Client: The target is a FixH family protein from an unclassified Fictibacillus: MKHIFLLTFLFLLSACNNHVHNHHSSTTEEIMDNSKPVHVDVKVVPDKPKKGQPFSIQAKVTQDNLIVTDADEVIFEVWQDGTSQHTKIRSKTPQKNGLYYIRPKFNKAGKYHVIAHVTAREMHTMPQKQFIVQ

The starting design is a 76-residue minibinder: MKYKVTARHVETGERVEIRVYRDDGRVVVELDMKLGTYLIPVESEEDFSLEVDPRGFKRKVRVMGEEFDLIRVELE

The two are predicted to dock like this:
Amino acid sequence: MKHIFLLTFLFLLSACNNHVHNHHSSTTEEIMDNSKPVHVDVKVVPDKPKKGQPFSIQAKVTQDNLIVTDADEVIFEVWQDGTSQHTKIRSKTPQKNGLYYIRPKFNKAGKYHVIAHVTAREMHTMPQKQFIVQ
Amino acid sequence: MKYKVTARHVETGERVEIRVYRDDGRVVVELDMKLGTYLIPVESEEDFSLEVDPRGFKRKVRVMGEEFDLIRVELE
């Protein structure tokens, strides 16, 4: 079904929706089924990590309530609040549960930001979370 | 097996320390960067690879898709 776009776009325009109801755009609707959004839930574990102690930044990737284990790319962009120097680290790709992660240990307490850059199902989703390192 | 790699990030020029050791039968990499340390269980060459010419020429380190120029390796 990888080439449906070319066929459906071209000939459906000539069919026009309002008169011939039986062949009205049904093929186009199947292509639209692949448009369901990718959801990414970002968590920091524990919620307030302590400086000098390893913790976990996690992204759970789903589409239509199904776990996505084969994201094309998951990159965590992390920085301390008020700085322009951002670190990007590619996540581990887990085999089974769709939980993508990195394990940082930060030496400075303060407010931090993370963006999870997720490319999956031809979509790019970039949720951001703030957290405090104590 | 425990060793420390000193390297420089190719794109940013950031000097990093990378510790490589075995923990519970698995190779683990600690990538020490300006912001902090990142703990990486190694499962493939994409996670970590060290390319060393015996004559010390064209030496590279890769960690999680990032490329570094090798400066020094020290056994611990």

Where do they meet?

Consultant: The binder's fourth strand pairs with the target backbone at R103 and K105. Nearby binder side chains cover a largely nonpolar target patch that includes V78, T87, I89, F106 and Y112, while acidic loop residues reach the target's K92. All structures and binding outcomes here are computed from modelled interfaces, and none is measured.

Client: The first round makes L35D and M64G, both in loops. L35 rests on the target's V78, F106 and Y112, and M64 on its S91 and K92. What is the expected outcome?

Consultant: Binding is likely impaired. D35 hydrogen-bonds to the target's T87 and G64 to its R90 backbone, but the binder shifts and loses its salt bridges to K92. Aspartate probably replaces leucine poorly on a nonpolar patch, though either substitution could contribute. The start remains the parent sequence, the best design so far, on which each round builds.

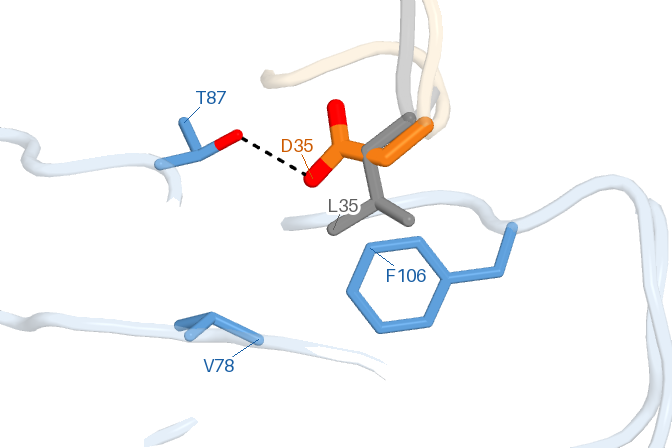
L35D near the target's V78, T87 and F106, with the old binder laid onto the new pose; in close-ups the old side chain is gray, the new one orange and target residues blue. Here and below, any dashes link polar atoms that lie close in one sampled model; the text counts only contacts that most of the models share.

Client: P41, on the fourth strand, takes a backbone hydrogen bond from the target's K92, and E43 forms a salt bridge with that lysine. Is binding lower or higher after P41Y and E43W?

Consultant: Predicted binding is lower, so neither is kept. Y41 only grazes the target's Y101 and R103, and W43 its T93. The binder moves, gaining a salt bridge from E66 to the target's R90 but losing D47's to K92. The large rings seem to offer little in exchange.

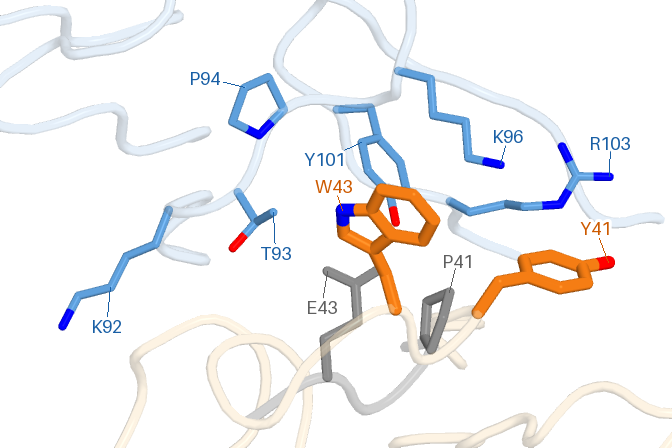
P41Y and E43W with the target's K92, T93, Y101 and R103.

Client: Say we introduce G36A and E46D. G36 lightly brushes the target's K105 and F106, while loop residue E46 has no stable contact. Gain, loss or no real change?

Consultant: A predicted gain, and both enter the parent sequence. A36 settles against the target's F106, which Y38 leaves as the binder shifts, and D46 still has no consistent partner. Alanine's methyl plausibly fills a small gap and steadies the strand, but its effect isn't isolated.

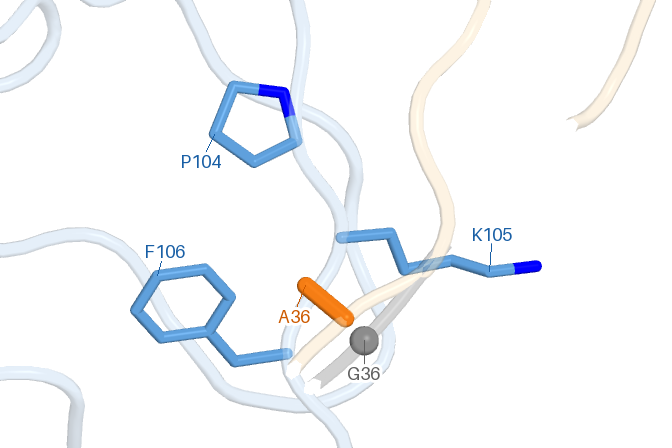
G36A beside the target's P104, K105 and F106.

Client: Y38, on the fourth strand, lies against the target's T87, I89, I102 and P104. Does the binder bind better with Y38F?

Consultant: Yes, it is predicted to, and F38 is carried forward. The ring keeps the same neighbours, and L35 additionally reaches the target's W79 and T87. Removing the hydroxyl probably spares a polar group the cost of sitting in mostly nonpolar surroundings.

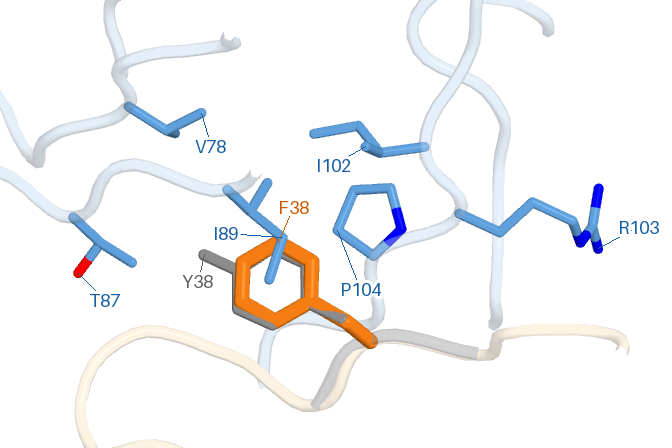
Y38F among the target's T87, I89, I102 and P104.

Client: A36 touches the target's F106, while L39 contacts its P54 and pairs with its R103 backbone. How does binding shift, if at all, with A36Q and L39Q?

Consultant: It shifts sharply downward in the prediction, and the pair is dropped. No reliable binding arrangement emerges, so I can't describe new contacts. Polar amides may suit these nonpolar contacts badly, but the blame can't be divided.

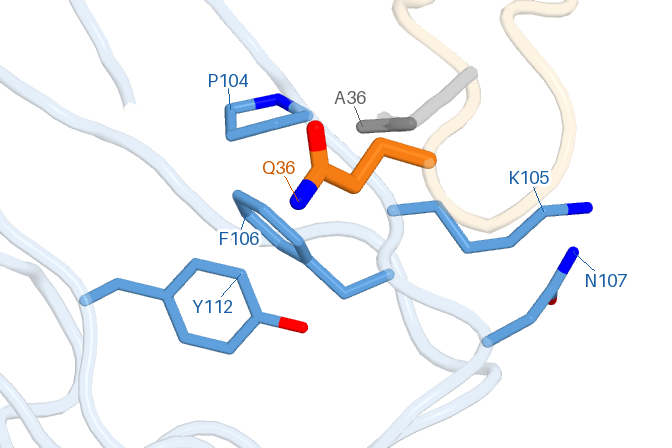
A36Q near the target's P104, K105 and F106, with the variant laid onto the earlier pose.

Client: E43 pairs with the target's K92, and M64 leans on its S91 and K92. Does a variant with E43I and M64A retain, exceed or fall short of the parent sequence's binding?

Consultant: It is expected to exceed it, and both stay. I43 just skims the target's T93, while A64 makes a backbone hydrogen bond with its R90. The binder shifts, bringing E66 against the target's K88 and releasing P41 and D47 from their bonds to K92. A smaller residue at 64 may let the backbones approach. G64 makes that bond too, however, so the bond alone doesn't ensure a gain.

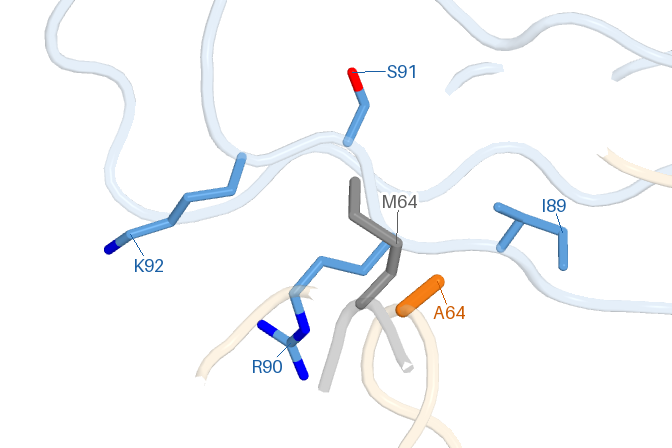
M64A beside the target's I89, R90, S91 and K92.

Client: E51, on the fifth strand, has no lasting target contact, and E66, on the seventh, rests on the target's K88. What should I expect from E51Q and E66Q?

Consultant: Binding is likely improved, and both join the parent sequence. Q51 remains without a partner, Q66 only brushes the target's T87, K88 and I89, and F38 leaves its I102 as the binder moves. Two negative charges are gone, but the contacts don't explain the gain.

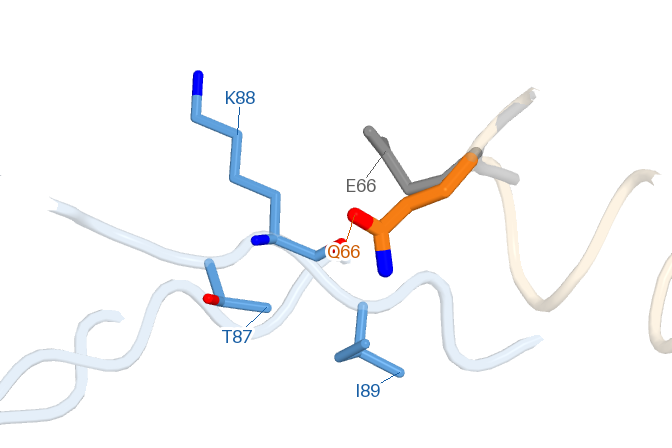
E66Q near the target's T87, K88 and I89, with the old binder laid onto the new pose.

Client: In the parent sequence, D46 now lies against the target's K92 and forms a salt bridge with it. Is binding lower or higher after D46W?

Consultant: Much lower, by prediction, so D46 stays. Tryptophan lies on the target's R90 and K92 in a shifted complex, but it can't balance their positive charge. The lost salt bridge probably matters more than the added surface.

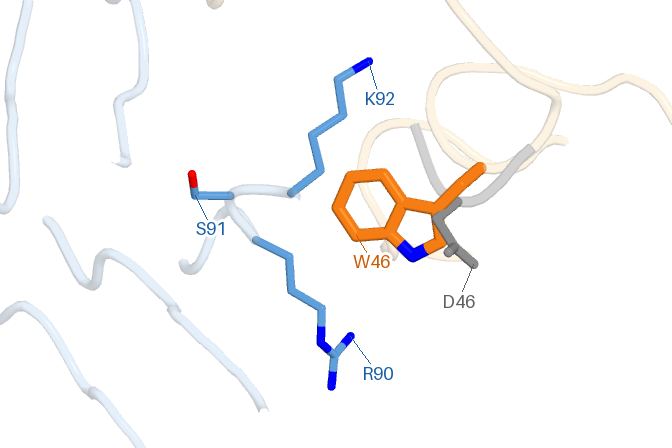
D46W with the target's R90, S91 and K92.

Client: F38 sits on the target's T87, I89 and P104. Say we make F38M: gain, loss or no real change?

Consultant: A large predicted loss, so F38 remains. Methionine keeps the target's I89 and P104 and reaches I102, but gives up T87. Being hydrophobic seems insufficient here, and a flat, rigid ring probably fits better than a flexible chain.

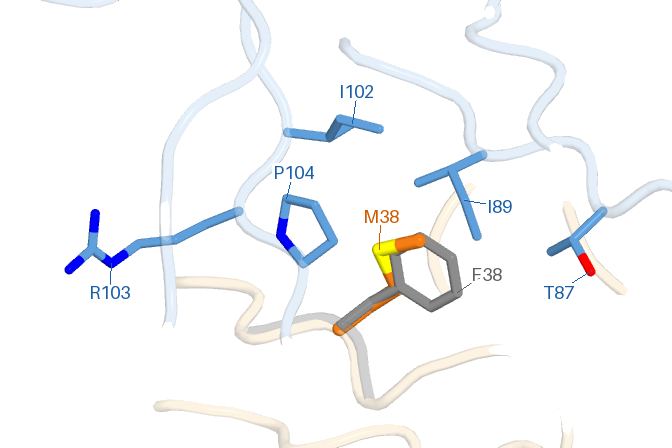
F38M among the target's T87, I89, I102 and P104.

Client: Loop residues D47 and G65 make only glancing contact with the target's K92 and R90, respectively. Does the binder bind better with D47Q and G65N?

Consultant: No, it is modelled as far worse, and neither is kept. Q47 presses on the target's K92 and N65 on its R90, while D46 loses its packing against K92. Removing an acid near the lysine, or a flexible glycine from the loop, could outweigh the new contacts.

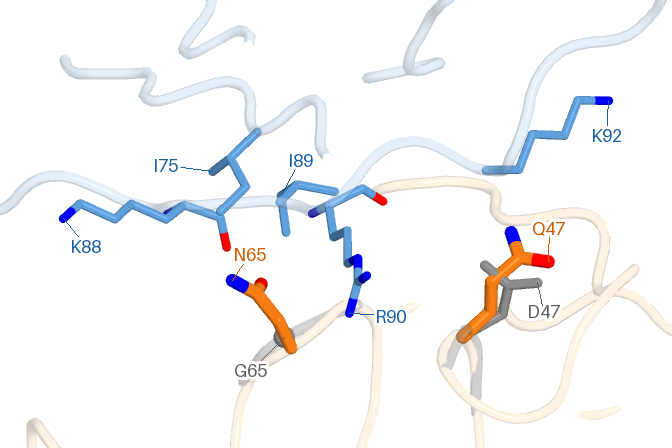
D47Q and G65N near the target's R90 and K92, with the old binder laid onto the new pose.

Client: T12 is in a loop with no regular target contact, and M33, on the third strand, rests on the target's T87. How does binding shift with T12S and M33D?

Consultant: Predicted binding falls steeply, leaving the parent sequence unchanged. The variant has no dependable placement on the target. I suspect the charge introduced beside the nonpolar patch, though T12S might also affect the binder's fold.

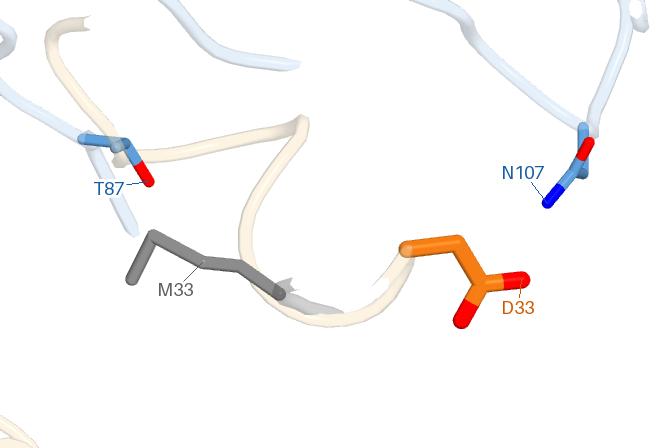
M33D near the target's T87 and N107, with the variant laid onto the earlier pose.

Client: L35 covers the target's V78, W79, F106 and Y112, and L39 still meets its P54 and R103. Does a variant with L35V and L39P retain, exceed or fall short of the parent sequence's binding?

Consultant: It is predicted to fall far short and is discarded. V35 reaches only the target's T87 and Y112, P39 scarcely meets R103, and the shift breaks D46's salt bridge. Valine is shorter than leucine, and proline lacks the backbone NH used in strand pairing, so both plausibly hurt.

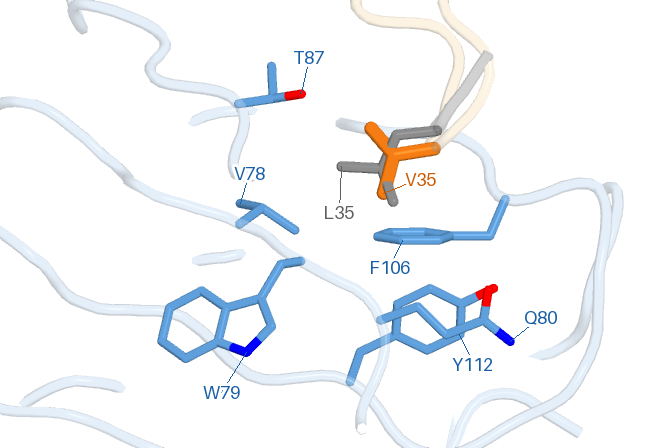
L35V with the target's V78, W79, T87, F106 and Y112.

Client: With L35 on that same patch, what is the expected outcome of L35K alone?

Consultant: Binding is likely much impaired, so leucine stays. The binder shifts, and K35 merely skims the target's T83, Q85 and F106. Lysine has the length, but its charged tip probably resists burial where leucine fits.

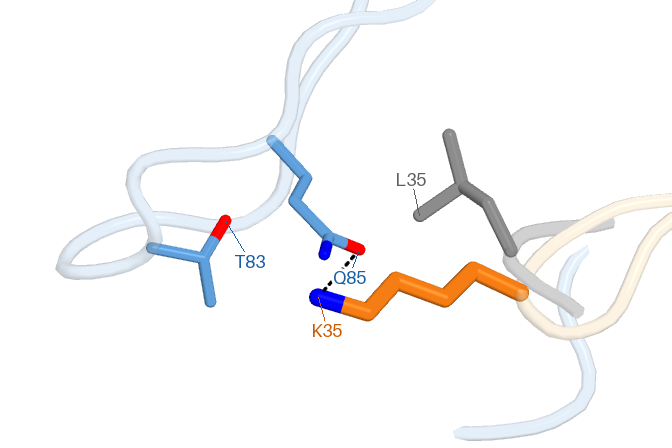
L35K near the target's T83 and Q85, with the old binder laid onto the new pose.

Client: L35 fills that patch, and A36 sits next to it on the target's F106. Is binding lower or higher after L35Y and A36Y?

Consultant: Far lower in the prediction, and both are set aside. Y36 spreads over the target's W79, Q85, T87, F106 and Y112 and hydrogen-bonds to the backbone of Q80 and Q85. Y35 is left against Q85 as the binder moves. The rings appear to force a poorer fit despite their contacts.

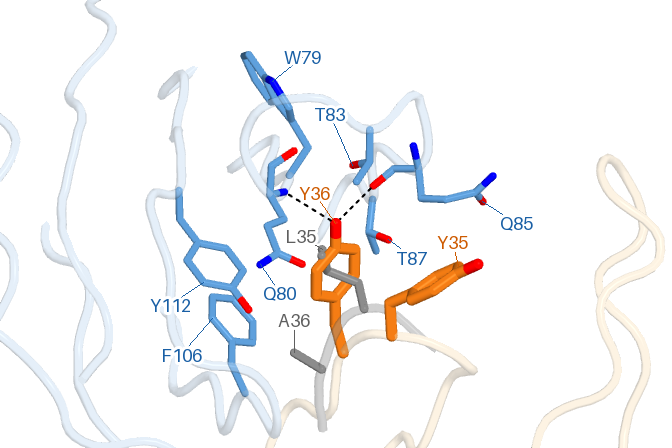
L35Y and A36Y with the target's W79, Q80, Q85, T87, F106 and Y112.

Client: T37 lies on the target's K105 and pairs with its backbone, while F38 covers its T87, I89 and P104. Say we make T37F and F38Q: gain, loss or no real change?

Consultant: A large computed loss, so neither is adopted. No trustworthy complex emerges. Losing the ring at 38 is a plausible cause, given F38M, but replacing the strand-friendly threonine may add to it.

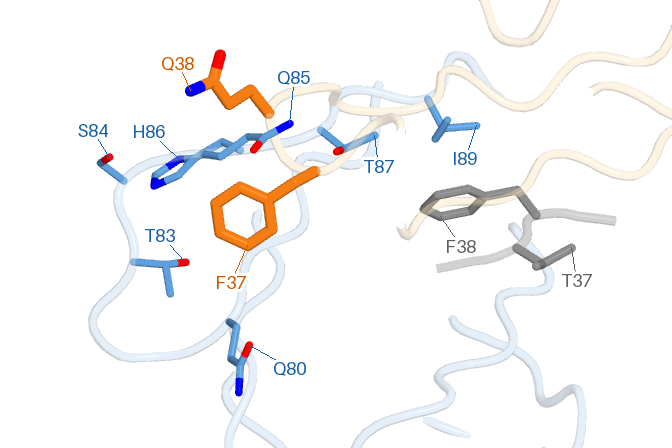
T37F and F38Q with the target's Q85, T87 and I89, the variant laid onto the earlier pose.

Client: A36 rests its methyl on the target's F106. Does the binder bind better with A36I?

Consultant: No, it is expected to be far worse, and A36 stays. I36 contacts the target's V78, P104 and F106, but L35 comes off V78, W79 and F106. The shifted binder hydrogen-bonds to the target's N107 through the K34 and L35 backbone. The larger side chain seems to displace its neighbour from the patch.

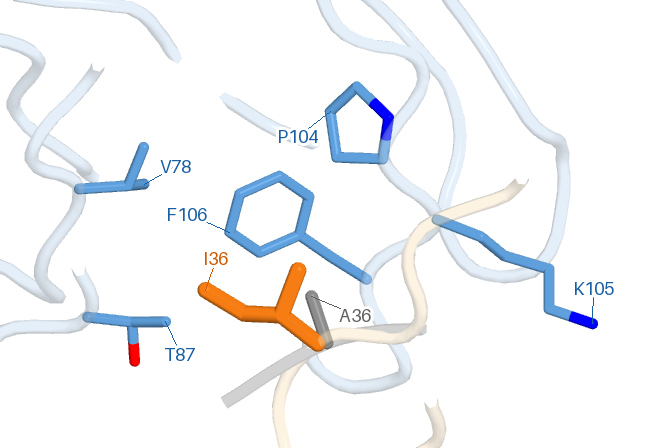
A36I beside the target's V78, P104 and F106.

Client: Which design is best overall?

Consultant: The one carrying G36A, Y38F, E43I, E46D, E51Q, M64A and E66Q. It is predicted to bind far better than the start, and its interface is modelled with confidence: MKYKVTARHVETGERVEIRVYRDDGRVVVELDMKLATFLIPVISEDDFSLQVDPRGFKRKVRVAGQEFDLIRVELE

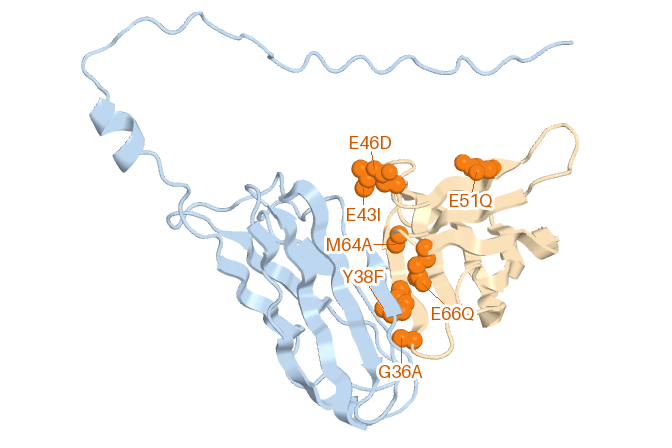
The whole final complex, with the target pale blue, the binder pale orange and side chains that differ from the start as orange spheres.

Client: What does this target want from a binder?

Consultant: The predictions favor a strand that pairs through binder positions 37 and 39 with the target's K105 and R103, supported by closely fitted nonpolar side chains. That means leucine at 35 on the target's V78, W79, F106 and Y112, a small alanine at 36 on F106, and phenylalanine at 38 on T87, I89 and P104. M33 on the target's T87 and L39 on its P54 also seem worth keeping, though neither is changed alone.

At the edges, they favor aspartate at 46 facing the target's K92 and, less certainly, alanine at 64 with its backbone bonded to R90. The binder's E14 also hydrogen-bonds to the target's Q85. They argue against charge at 33 or 35, bulk at 36, losing the ring at 38, proline in the pairing strand, and trading the salt bridge at 46 for a larger contact surface.